User: The target is a mycothiol-dependent maleylpyruvate isomerase metal-binding domain-containing protein from a Sphaerobacteraceae bacterium: MSQHIILPDDVRRAGQICIETLSPARDMNWQRNAAGLDWSCRFTLDHIVGAVTAYAGDLAVRRVEQVEVLRKANAEQSINELLQQVEVASAVLADVCAAAPDDARGYHPSGPADWSGFAAMGCTEILIHTDDICWAFRIEFNVEPELCRRILDRLFPWAPQEGNPWQIMRWATGRGYLEGYESIGPDWEWHSRPLAEWNHGEDHPK

The starting minibinder has 75 residues: MLTEKQEKLIKKASKKMPYYLQRLFTMIVEDMVEEGVKYESFSDLLIDALNELLELYKDEFKYFYDKVLKAIKEL

A model of the two together, with the target as the first chain:
Amino acid sequence: MSQHIILPDDVRRAGQICIETLSPARDMNWQRNAAGLDWSCRFTLDHIVGAVTAYAGDLAVRRVEQVEVLRKANAEQSINELLQQVEVASAVLADVCAAAPDDARGYHPSGPADWSGFAAMGCTEILIHTDDICWAFRIEFNVEPELCRRILDRLFPWAPQEGNPWQIMRWATGRGYLEGYESIGPDWEWHSRPLAEWNHGEDHPK
Amino acid sequence: MLTEKQEKLIKKASKKMPYYLQRLFTMIVEDMVEEGVKYESFSDLLIDALNELLELYKDEFKYFYDKVLKAIKEL
């Protein structure tokens, strides 16, 4: 039986991966755009921090309506300071996920998510946007298959069960090629609501 | 910075790639132009960029290489 179940500490692992990957690149030109985005690499890293922080807040308050902005971008922070904030934000989201009851829901535009949804969405925000920055800096970036499979099984239940999980994750988020499948493009979707609510025809690429 | 003509040629050459890969190809070409890489024709620069992408990201681009190379040579 597969043990591909997302864990709160996977968010910490994703944060560690981001920090370890990007720390050596801190002196690159972060004003250039991240690949596939209209955002600079610096803004993309700031967005990772903001998104993960917002997820922690949304789950912590357990409302199904949007919460006000918890964190604002700060143009004066260095790359090292932003990477430290990735560590903080990922730890906070992991702890909020670990403390949340299984039936708790928090706001997300794609539907109210449970803690496992927030953990997988947080991992995806961290890892996929790290990949966007890596492409801009010509850094080869690969994520361990077991982490990718846990994210895919929770957040992209329609995704193929066979093949390289990192390649599948990049394809599912509109950033890659998967042989035998049509490219998804910028309008990719994920299943934020509890996995039990997925009806097999919902939130899948056509 | 790329000119409008150069942007149109890149788009035409990479039309068969998924849009995400088109963006990566464009970034490499932009870098080569901004670095002042010498070339006899813009098509030659595009071939150099394609070869760099294949070398760096073989698993991503191997399925598109021949199609894009053919499209570049037809510019």
């Amino acid at each position: 039986m597969s043990q591909h179940i997302i864990l709160p500490d996977d968010v910490r692992r994703a944060g560690q991966i981001c920090i370890e990957t990007l720390s050596p690149a801190r002196d690159m030109n972060w004003q250039r755009n991240a690949a596939g985005l209209d955002w600079s690499c610096r803004f993309t890293l700031d967005h990772i921090v903001g998104a993960v922080t917002a997820y922690a807040g949304d789950l912590a308050v357990r409302r199904v309506e949007q919460v006000e902005v918890l964190r604002k971008a700060n143009a004066e922070q260095s790359i090292n300071e932003l990477l430290q904030q990735v560590e903080v934000a990922s730890a906070v989201l992991a702890d909020v996920c670990a403390a949340a009851p299984d039936d708790a829901r928090g706001y997300h535009p794609s539907g109210p998510a449970d803690w496992s949804g927030f953990a997988a969405m947080g991992c995806t925000e961290i890892l996929i946007h790290t990949d966007d920055i890596c492409w801009a800096f010509r850094i080869e970036f690969n994520v361990e298959p077991e982490l990718c499979r846990r994210i895919l099984d929770r957040l992209f239940p329609w995704a193929p069960q066979e093949g390289n999980p990192w390649q599948i994750m990049r394809w599912a988020t509109g950033r890659g090629y998967l042989e035998g499948y049509e490219s998804i493009g910028p309008d990719w979707e994920w299943h934020s609501r509890p996995l039990a609510e997925w009806n097999h025809g919902e939130d899948h690429p056509k | 910075m790329l000119t409008e003509k150069q942007e149109k040629l890149i788009k035409k050459a990479s039309k068969k790639m998924p849009y995400y890969l088109q963006r990566l190809f464009t970034m490499i070409v932009e870098d080569m132009v901004e670095e002042g890489v010498k070339y006899e024709s813009f098509s030659d620069l595009l071939i150099d960029a394609l070869n760099e992408l294949l070398e760096l990201y073989k698993d991503e681009f191997k399925y598109f290489y021949d199609k894009v190379l053919k499209a570049i040579k037809e510019l």

Where do they meet?

Reply: The binder's second helix lies against target residues Trp135 and Ala136, on a helix, and Arg32, Ala35, Gly36 and Arg138, on loops. Its fourth helix reaches the target's Tyr177. All structures and outcomes here are computed predictions, with no binding measurements behind them.

User: What does Y57R do in the first round?

Reply: Tyr57, in a binder loop, rests against the target's Trp135. The change is predicted to be helpful and enters the parent sequence, the best design so far. Arginine still touches Trp135, forms a salt bridge with the target's Asp131 and hydrogen-bonds to its Arg175 backbone, which may outweigh sitting near its positive Arg170.

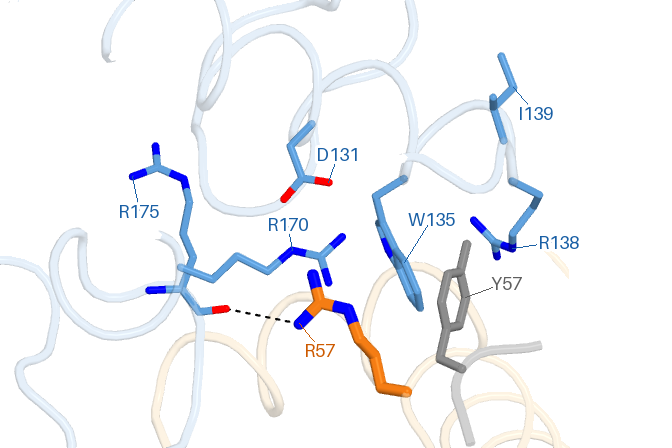
Y57R, with the old side chain gray, the new one orange and target residues blue, including Asp131, Trp135, Arg170 and Arg175. Here and below, any dashes link polar atoms that lie close in one sampled model; only those that persist from model to model count as bonds in the text.

User: What about M27F with F64I?

Reply: Met27 in helix 2 touches the target's Ala35 and Ala136, and Phe64 in helix 4 its Tyr177. The pair ranks lower. No reliable binding arrangement emerges, so contacts cannot explain the loss.

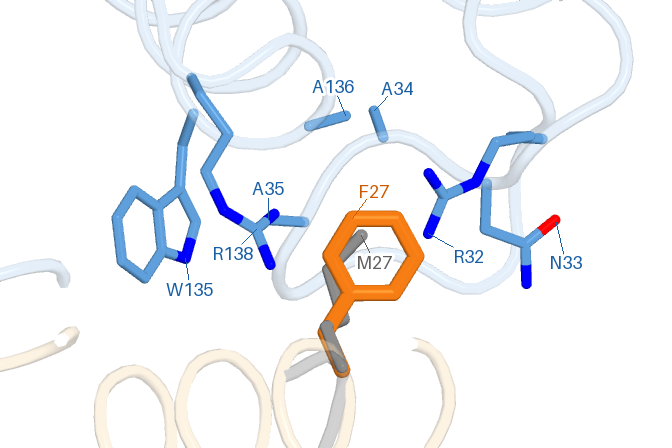
M27F near target residues Ala35, Trp135 and Ala136.

User: And L56K with Y63N?

Reply: Leu56 in helix 3 meets the target's Trp135, while Tyr63 in helix 4 touches its Tyr177 and hydrogen-bonds to its Glu179. This is a poorer predicted binder. Neither new residue holds a lasting contact, and the binder shifts. Lost nonpolar packing at either position could be responsible.

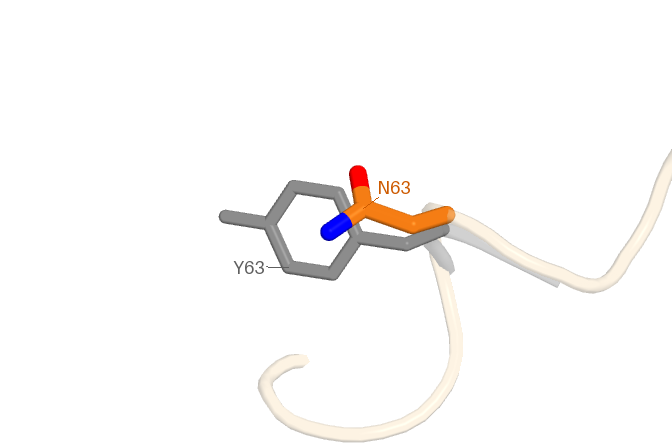
Y63N, with the old binder overlaid on the new pose.

User: How do I10V and F61I fare?

Reply: Neither Ile10 in helix 1 nor Phe61 in helix 4 consistently touches the target. The pair ranks far higher and joins Y57R in the parent sequence. The replacements also stay off the interface, but binder Tyr20 gains a hydrogen bond to the target's Ala35 backbone, and binder Glu60 reaches Tyr177. Binder Arg57 loses its contacts with Asp131 and Trp135. The smaller side chains may let the helices settle differently, though neither change can be credited alone.

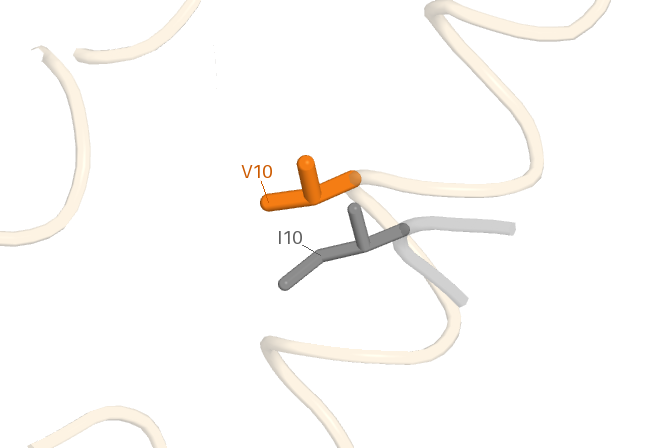
I10V, with no target residue near enough to draw.

User: What happens with L54H and R57Y?

Reply: Leu54 in helix 3 has no stable target contact, while Arg57 meets the target's Arg170 and Arg175 backbone. Together the changes are predicted to be very harmful. The restored tyrosine contacts Trp135 and Arg170 but lacks the backbone hydrogen bond. That loss may matter, or His54, still off the interface, may disturb the binder's own packing.

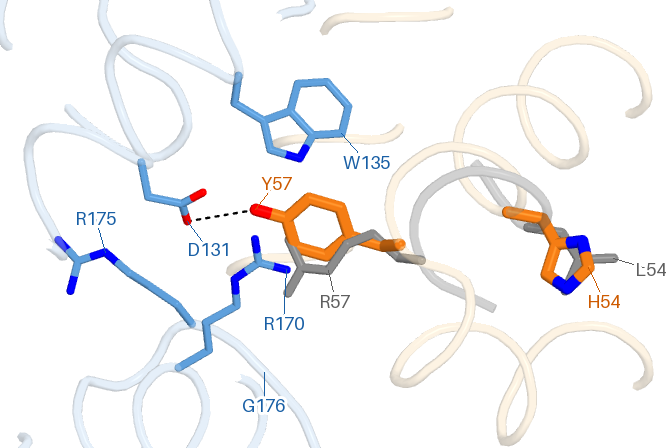
R57Y and L54H, with target residues including Trp135, Arg170 and Arg175.

User: What about L24P?

Reply: Leu24 in helix 2 leans on the target's Trp135. Proline is predicted to destabilize the complex greatly. It touches the target's Ala35 and Trp135, but the binder moves and its Tyr20 loses hold of Ala35. Proline lacks the backbone hydrogen that helical bonding needs, so it probably distorts this helix.

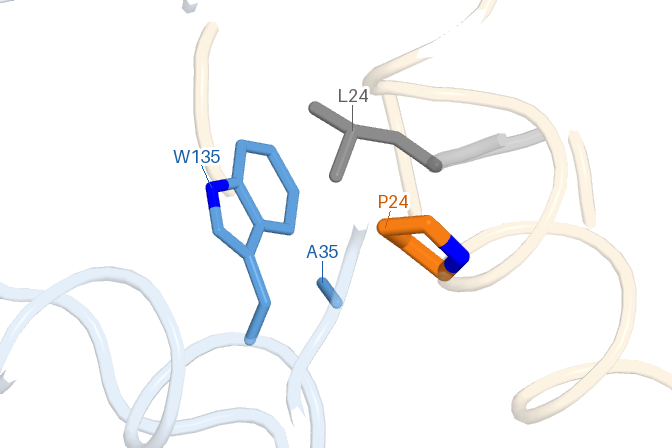
L24P beside target residues Ala35 and Trp135.

User: And M27A?

Reply: In the parent sequence, Met27 spans the target's Ala35, Trp135 and Ala136. The change is expected to reduce affinity. Alanine keeps only the Trp135 contact, apparently being too short to cover this nonpolar patch.

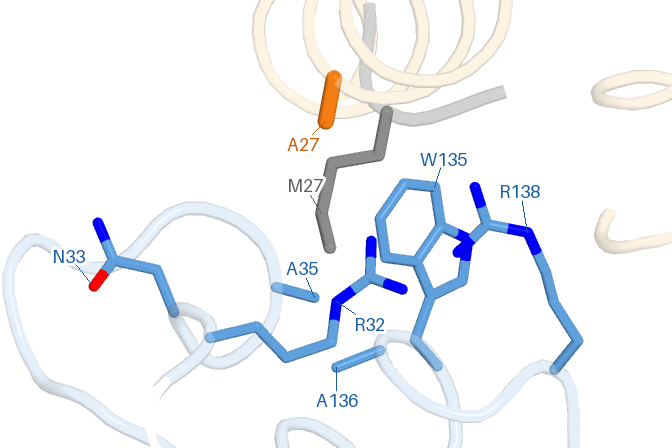
M27A facing target residues Ala35, Trp135 and Ala136.

User: Suppose Y20F accompanies M27A?

Reply: Met27 covers that same patch, while Tyr20 in helix 2 hydrogen-bonds to the target's Asp132 and Ala35 backbone. This design ranks lower than the parent sequence. Phenylalanine still lies against the target's Ala35, Gly36 and Arg175 but, lacking a hydroxyl, makes neither bond. Ala27 only grazes the target. Since M27A alone also ranks lower, the hydroxyl's value remains uncertain.

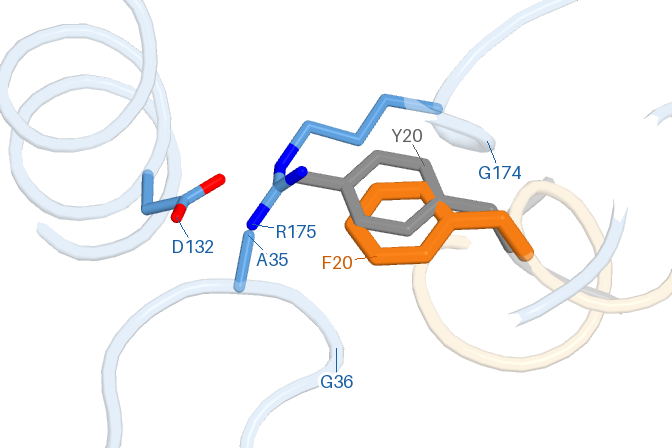
Y20F among target residues Ala35, Gly36, Asp132 and Arg175.

User: What does F64Y do?

Reply: Phe64 sits against the target's Tyr177. The variant is a far poorer predicted binder. Its placement is too uncertain to read contacts from, though the added polar hydroxyl may suit a nonpolar setting badly.

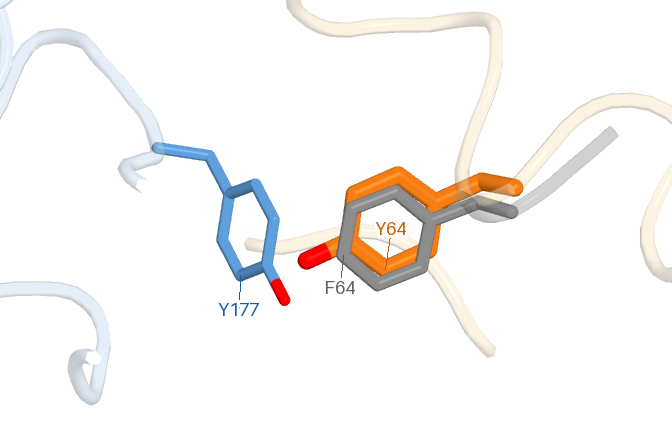
F64Y next to the target's Tyr177.

User: And L24P with F64V?

Reply: Leu24 and Phe64 touch the target's Trp135 and Tyr177, respectively. The combination ranks far lower. Pro24 meets Ala35 and Trp135 as the binder shifts again, and Val64 has no regular target partner. Proline alone causes a large drop, so valine's share is unclear.

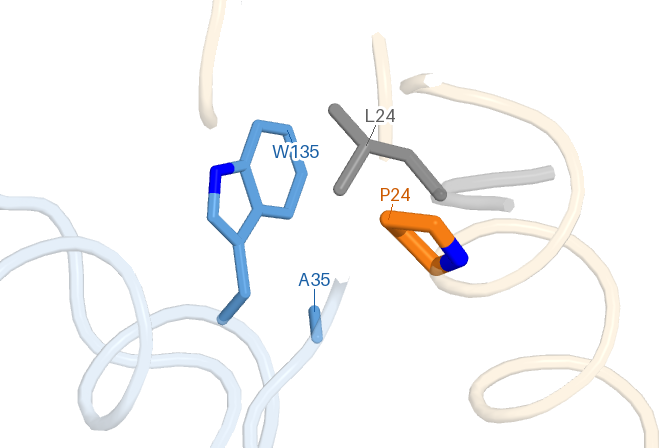
L24P with target residues Ala35 and Trp135.

User: How about I28D?

Reply: Ile28 in helix 2 also contacts the target's Trp135. The change is predicted to be harmful. Aspartate forms a salt bridge with the target's Arg138 instead, which seemingly does not repay the lost hydrophobic contact with the tryptophan ring.

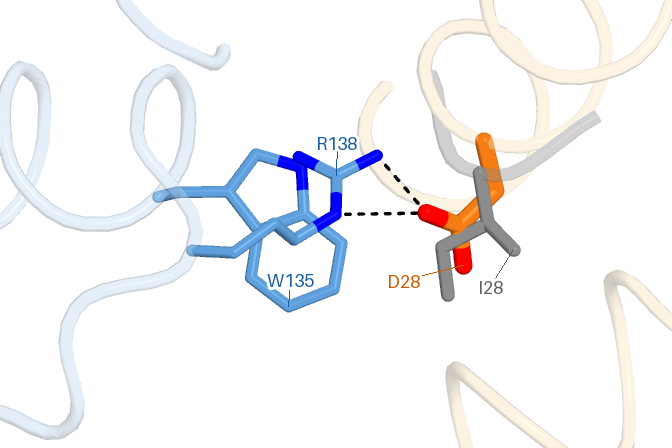
I28D near target residues Trp135 and Arg138.

User: What comes of D31S?

Reply: Asp31 in helix 2 forms salt bridges with the target's Arg32 and Arg138. Serine is expected to reduce affinity sharply. It merely brushes Arg138, and binder residues Tyr20 and Arg23 lose hydrogen bonds to the target's backbone. The negative charge probably anchors the helix.

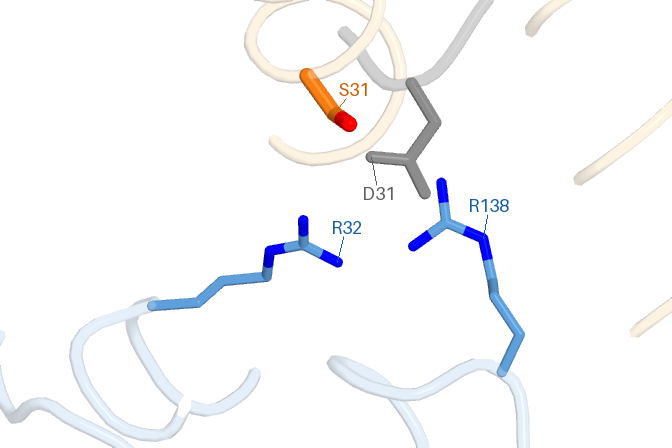
D31S with target residues Arg32 and Arg138.

User: And R23A with D31Q?

Reply: Asp31 pairs with those arginines, while Arg23 in helix 2 touches the target's Gly36, bonds to its Leu37 backbone and forms a salt bridge with its Asp38. The result ranks far lower. Ala23 hardly reaches Gly36, and Gln31 hydrogen-bonds to the target's Arg138 and Ala136 backbone. Neutral contacts seem poor substitutes for the charge pairs, though the two changes' effects cannot be separated.

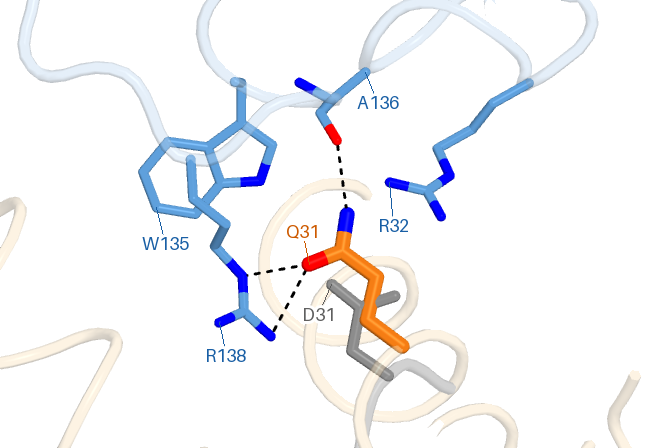
D31Q among target residues Arg32, Ala136 and Arg138.

User: What if L24P and M27A are combined?

Reply: Leu24 and Met27 both touch the target's Trp135, with Met27 also reaching its Ala35 and Ala136. The pair is predicted to destabilize the complex severely. Pro24 contacts Ala35 and Trp135, Ala27 only skims the target's Arg138, and the binder shifts, as in the other proline rounds. Helix distortion is again the likely cause.

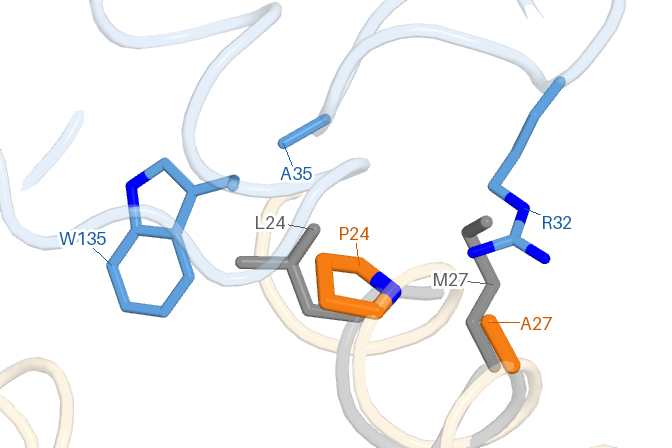
M27A and L24P near target residues Arg32, Ala35 and Trp135, with the old binder overlaid on the new pose.

User: What about D31I with L53M?

Reply: Asp31 bridges the target's Arg32 and Arg138, and Leu53 in helix 3 rests on its Trp135. This is a poorer predicted binder. Ile31 lies against the target's Arg32 and Ala136, while Met53 scarcely meets Trp135. Binder Glu35 takes over both salt bridges, which may explain why the drop is smaller than in the other rounds that replace Asp31.

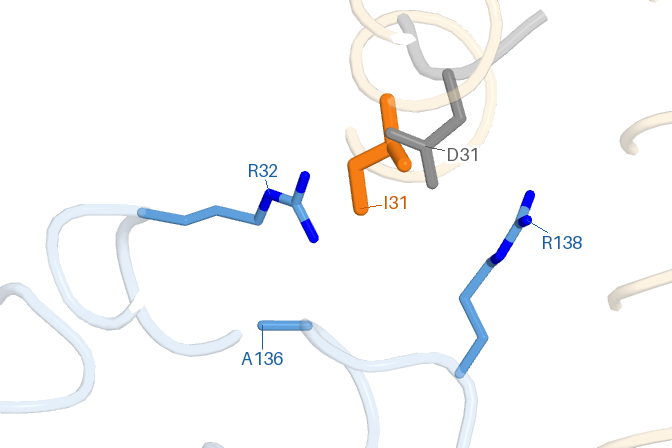
D31I beside target residues Arg32, Ala136 and Arg138.

User: Which design ranks highest overall?

Reply: The one carrying I10V, Y57R and F61I, which ranks far above the start and has a confidently predicted interface: MLTEKQEKLVKKASKKMPYYLQRLFTMIVEDMVEEGVKYESFSDLLIDALNELLELRKDEIKYFYDKVLKAIKEL

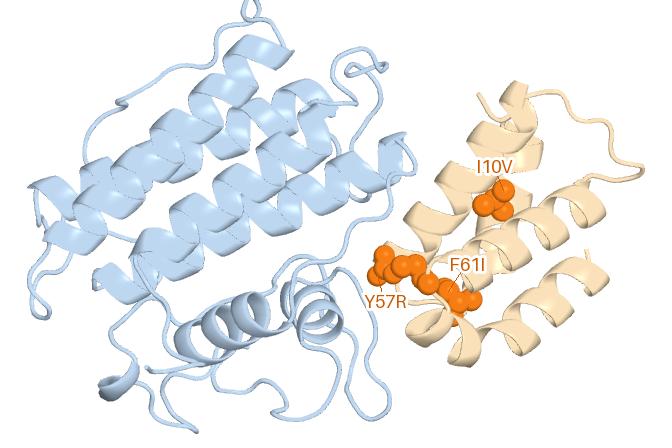
The final complex, with the target pale blue, the binder pale orange and the changed side chains as orange spheres.

User: What does this target want from a binder?

Reply: The predictions favor hydrophobic side chains around the target's Trp135, supplied by binder Leu24, Met27, Ile28, Leu53 and Leu56, and a negative charge at binder position 31 facing the target's Arg32 and Arg138. Against the target's Tyr177, they favor the binder's aromatic Phe64 and probably Tyr63.

Arginine is preferred to tyrosine at binder position 57. Binder Tyr20 and Arg23 add polar contacts with the target's backbone, Asp132 and Asp38, though neither is tested alone. Away from the interface, the binder's smaller Val10 and Ile61 are favored as a pair.

Within the binder, the predictions argue against proline at 24, alanine at 27, aspartate at 28, a neutral residue at 31 and an added hydroxyl at 64.